The target is a dehydrogenase from Halieaceae, possibly just one domain of it. The site is mostly helical, with a short glycine-containing loop, and the binder is a 67-residue minibinder.

Target sequence: MNDQQYLQYCMQQWQTFADTFVQRTRSLDDQEPLRQLALACQAAGSDSASLYQEGPQLISRLFTLFPEFAPTVPRELLWFLGGECLHYMAEEEVLVYQQLDEARGEAAERGEVIDFEAARARLLK

Starting binder: SRSRFEALVEEAFGKHPRFLKKVQEILRRYRDDFDEEAILREIEALVAKEGDPELREALAELRRRLQ

Every structure and binding outcome here comes from prediction, and none has been measured. Each variant is compared with the baseline, meaning the best design so far. That is initially the starting binder, which cannot be placed reliably on the target.

K15P with L20M probably makes a better binder. The complex now has a defined pose, with binder M20 in helix 2 resting against target Y52, and binder P15 in the preceding loop grazing target L7 and S48. Flexible methionine may suit the aromatic ring, and proline may stiffen the loop, but their contributions can't be separated. Both edits enter the baseline.

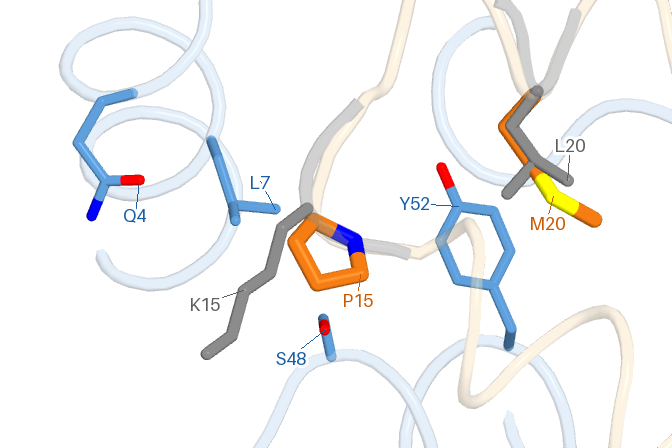
K15P and L20M, with old side chains in gray, new ones in orange, and target Q4, L7, S48 and Y52 in blue. Dashes in these pictures mark polar contacts in a single prediction; only those that persist from model to model count as bonds in the text.

The way I read the prediction, Q24I is a large loss for binding. Binder Q24, in helix 2, hydrogen-bonds to the backbone of target L81. An isoleucine side chain cannot do that, which may explain why the variant has no dependable pose. Q24 stays.

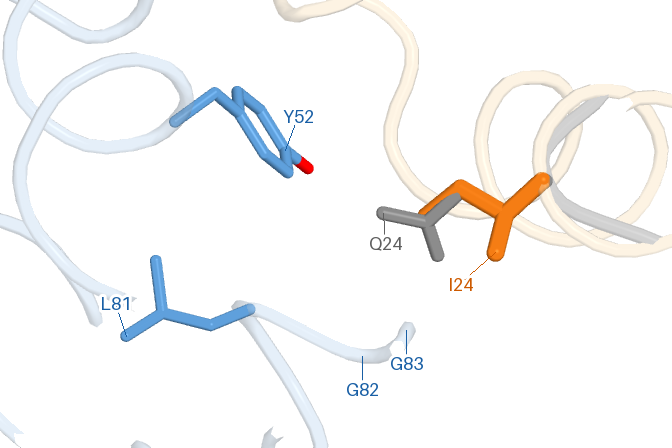
Q24I superimposed on the baseline pose, near target Y52, L81, G82 and G83.

As for E10M, the binder is expected to bind about as well as before. Glutamate at this helix 1 position lies against target Y52, while methionine also reaches target Q53. The extra contact brings no evident benefit, and the edit is not kept.

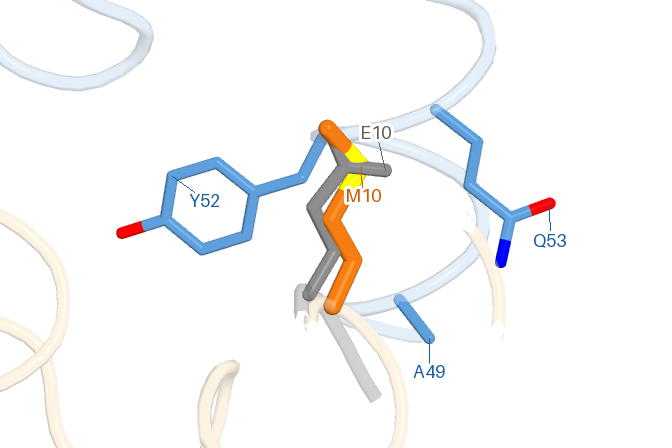
E10M beside target A49, Y52 and Q53.

Carrying E11Q, the binder forms an interaction whose predicted strength roughly matches the baseline's. Either side chain leans from helix 1 onto target A49, suggesting that the negative charge matters little here. The baseline keeps E11.

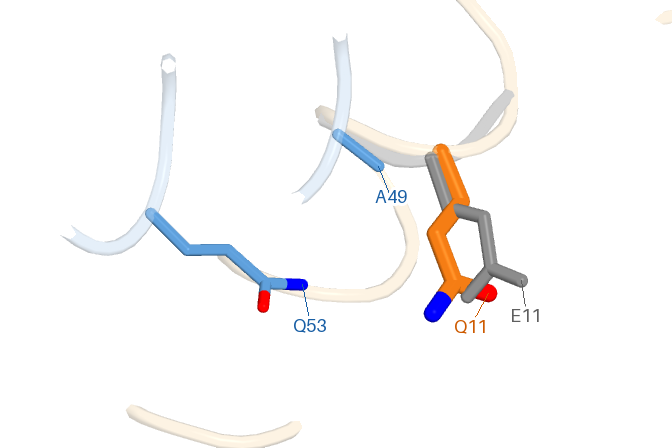
E11Q with target A49 and Q53.

The P17V plus R18E variant is modelled as a far worse binder than the baseline. In helix 2, binder P17 sits against target D3, Y6 and L7. Binder R18 forms a salt bridge with target D3 and touches target G105 and the like-charged R104. The variant has no reliable pose. Putting an acid next to D3 is a plausible cause, though the valine could contribute too. Neither edit is kept.

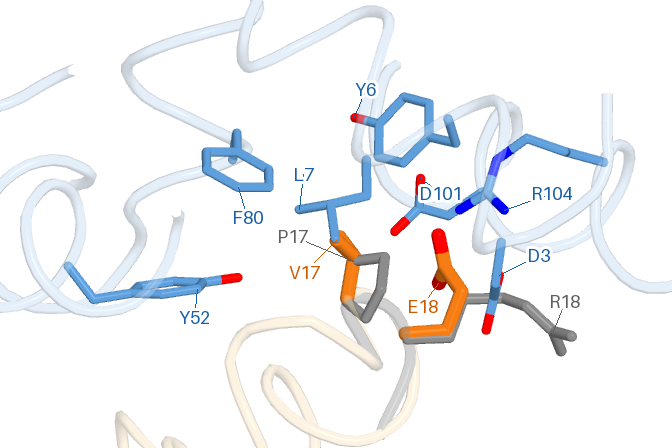
P17V and R18E superimposed on the baseline pose, near target D3, Y6, L7 and R104.

E10Y probably gives a better binder. Where glutamate meets only target Y52, tyrosine spreads across target A49, Y52 and Q53. Since methionine makes little difference here, I infer that a broad, rigid ring covers this patch better than a flexible chain. Y10 joins the baseline.

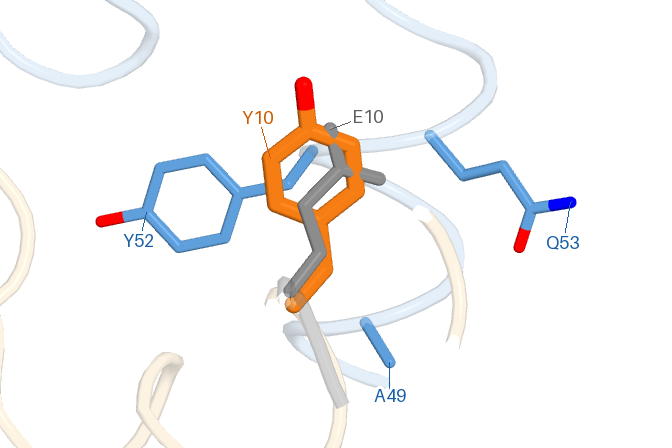
E10Y beside target A49, Y52 and Q53.

As I see it, K21Y is a large predicted loss for binding. Binder K21 extends from helix 2 along target W79 and F80 and hydrogen-bonds to their backbone. With tyrosine, no convincing pose emerges. Its stiff ring presumably can't copy the way lysine delivers a charged tip to backbone carbonyls. The edit is dropped.

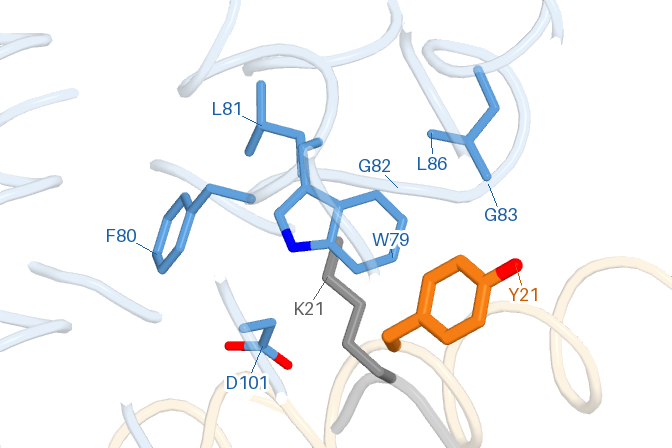
K21Y among target W79, F80, L81 and D101.

With K21A, the binder ends up binding far worse in the prediction. Alanine is too short to reproduce lysine's contacts with target W79 and F80, and the pose is again uncertain. Excess bulk cannot explain both substitutions, so lysine's reach and hydrogen bonding seem to be what matters. K21 stays.

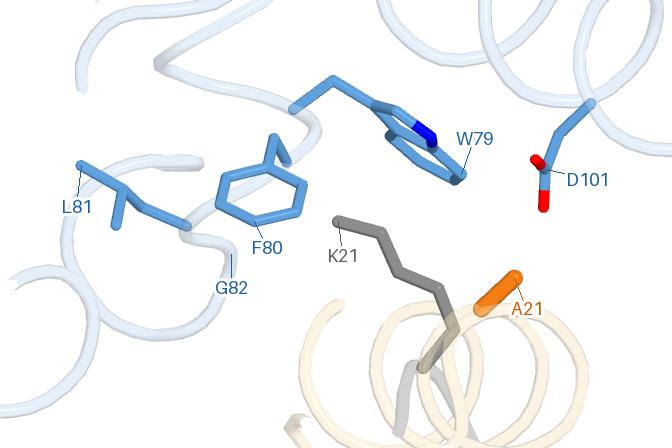
K21A among target W79, F80, L81 and D101.

Carrying P17T, the binder forms a much stronger computed interaction than the baseline does. In this baseline, proline touches target D3 and Y6. Threonine keeps those contacts, reaches target L7, and hydrogen-bonds to target R104 and, through its backbone, to D3. Unlike proline, it has a backbone NH to donate, a likely advantage beside an aspartate.

The neighbours change too. Binder P15 gains a backbone-to-backbone hydrogen bond with target Q4. Binder R18 gains a backbone hydrogen bond to target D3 and a salt bridge with target E109, and stops pressing against target R104. T17 goes into the baseline.

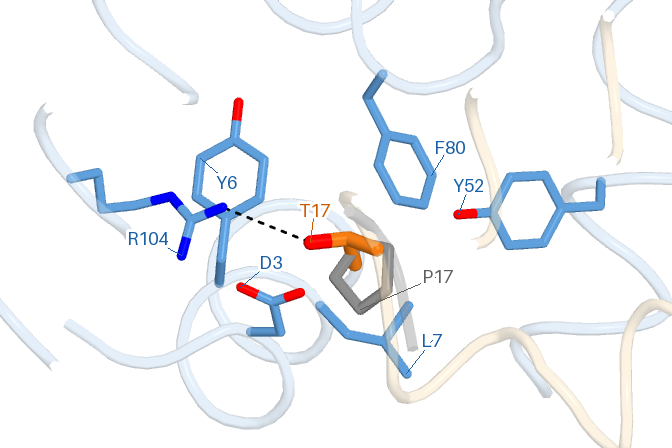
P17T with target D3, Y6, L7 and R104.

The S3T variant is predicted to be about as good a binder as the baseline. Binder S3, in helix 1, hydrogen-bonds to target Q53 through both backbone and side chain. Threonine retains only the backbone bond, so the other looks dispensable. The baseline is unchanged.

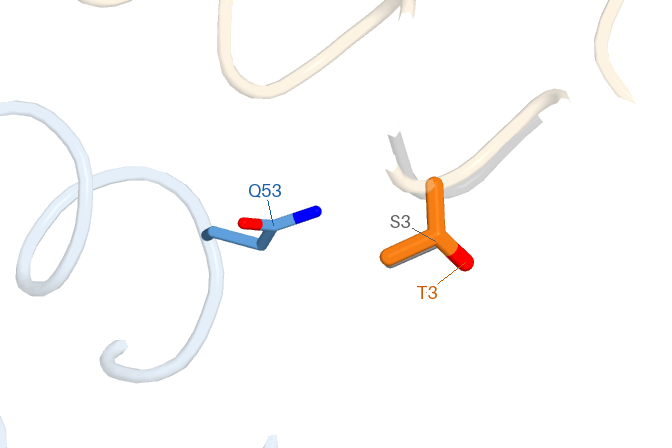
S3T next to target Q53.

G14A probably yields a better binder. Glycine at the end of helix 1 only skims target L7 and Y52, whereas alanine settles against Y52. The methyl group may fill a small gap, and alanine also tends to stabilize helices. The edit is carried forward, even though binder T17 loses its hydrogen bond to target R104.

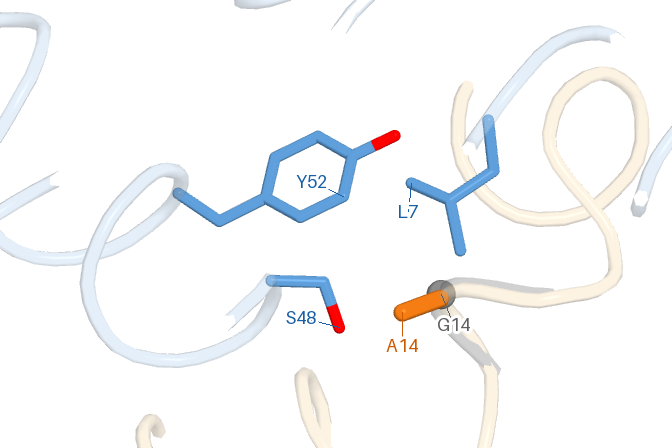
G14A near target L7, S48 and Y52.

My reading is that Q24W is a large loss for predicted binding. Tryptophan lies against target G83 in place of glutamine's hydrogen bond to the target L81 backbone, and binder R18 loses contact with target D101. Together with Q24I, this suggests that hydrophobic surface is a poor substitute for that polar link. Q24 remains.

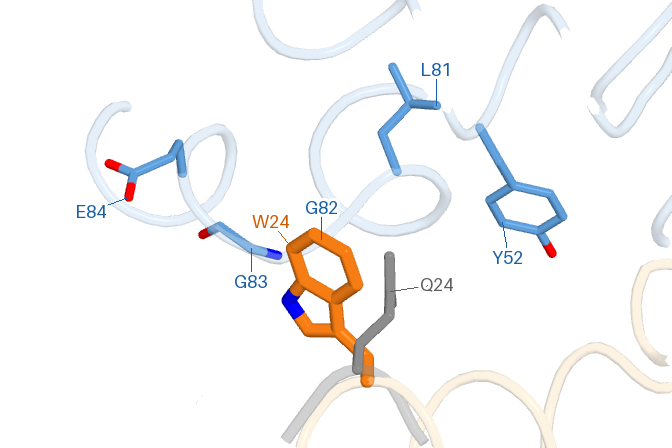
Q24W beside target L81, G82, G83 and E84.

As for P15Y with T17M, the binder is expected to end up binding far worse. Binder Y15 touches target Q4 and L7 but lacks proline's backbone bond to Q4. Binder M17 keeps the backbone bond to target D3 and the contact with target Y6, while trading target L7 for F80. Binder A14 also comes off target Y52, and binder R18 loses its backbone bond and packing with target D3. The larger side chains may unseat this whole segment, though I can't assign that to either edit. Both are discarded.

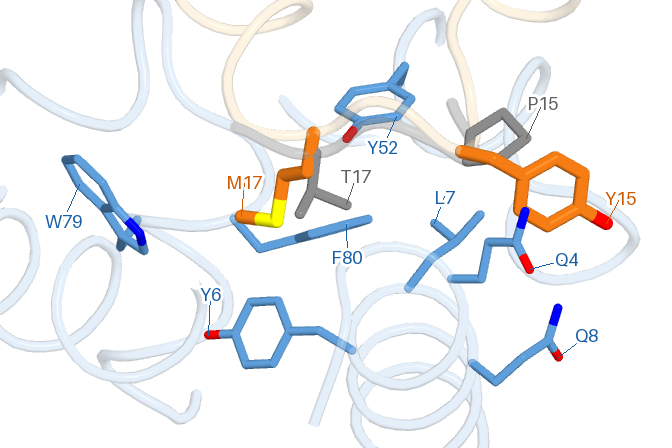
P15Y and T17M with target Q4, Y6, L7 and F80.

With Y10F, the modelled interaction is about as strong as the baseline's. Phenylalanine covers target A49, Y52 and Q53 just as tyrosine does, although binder E11 loses contact with A49. The ring therefore seems to matter more than the hydroxyl. The baseline keeps Y10.

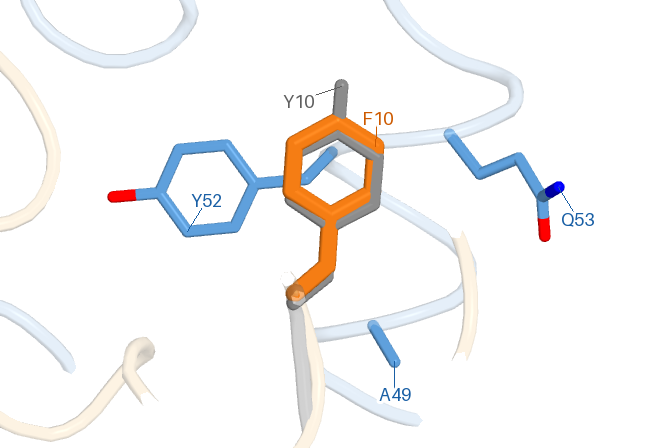
Y10F beside target A49, Y52 and Q53.

The Y10K plus E50S variant is computed to be a worse binder than the baseline. Binder K10 still touches target Y52 and Q53 and adds a hydrogen bond to Q53, but gives up target A49. Binder position 50, in helix 3, makes no lasting target contact with either side chain. Losing the ring is a plausible cause, but an indirect effect of E50S can't be excluded. Neither edit is kept.

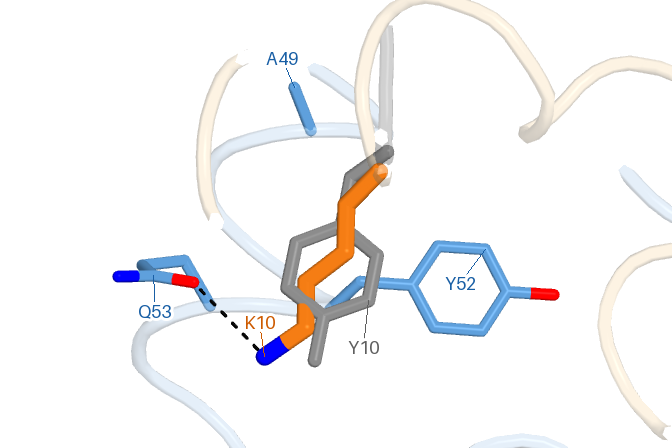
Y10K beside target A49, Y52 and Q53.

A7T with Y10H probably makes a worse binder. Binder position 7, in helix 1, only brushes target A49 and Q53 before and after. Binder H10 retains tyrosine's packing partners, and both it and binder E6 gain hydrogen bonds to target Q53. These contacts don't explain the decline, and neither edit is tested alone. The baseline stands.

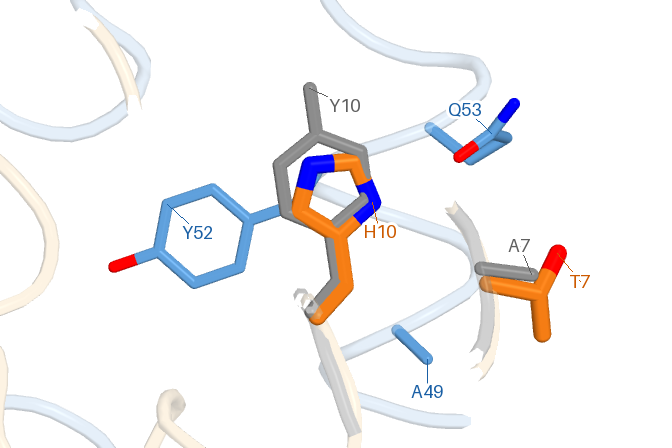
A7T and Y10H with target A49, Y52 and Q53.

The best design overall carries E10Y, G14A, K15P, P17T and L20M. It is predicted to bind far better than the start, with a confidently modelled interface.

Final binder: SRSRFEALVYEAFAPHTRFMKKVQEILRRYRDDFDEEAILREIEALVAKEGDPELREALAELRRRLQ

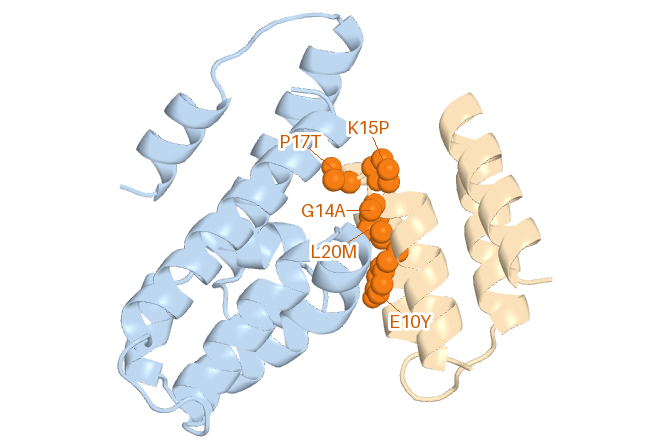
The whole final complex, with the target in pale blue, the binder in pale orange, and side chains that differ from the start as orange spheres.

For this target, the predictions favor hydrophobic packing around target Y52. The binder supplies it with tyrosine or phenylalanine at position 10, alanine at 14 and methionine at 20, although that methionine is only tested together with K15P. Near target D3 and Q4, they favor a compact binder segment that makes backbone hydrogen bonds: proline at 15, threonine with its free NH at 17, and arginine at 18, which also pairs with target D3 and E109. Along the target backbone from W79 to L81, they favor long hydrogen-bond donors, namely binder K21 and Q24. Binder positions 3 and 11 tolerate conservative edits, while the salt bridge from binder R31 to target E84 is untested.

The predictions argue against hydrophobic or aromatic replacements at binder positions 21 and 24. On the less direct evidence of paired edits, they also discourage bulky residues at 15 and 17, valine at 17 with an acid at 18, and lysine or histidine at 10, even where these add a hydrogen bond.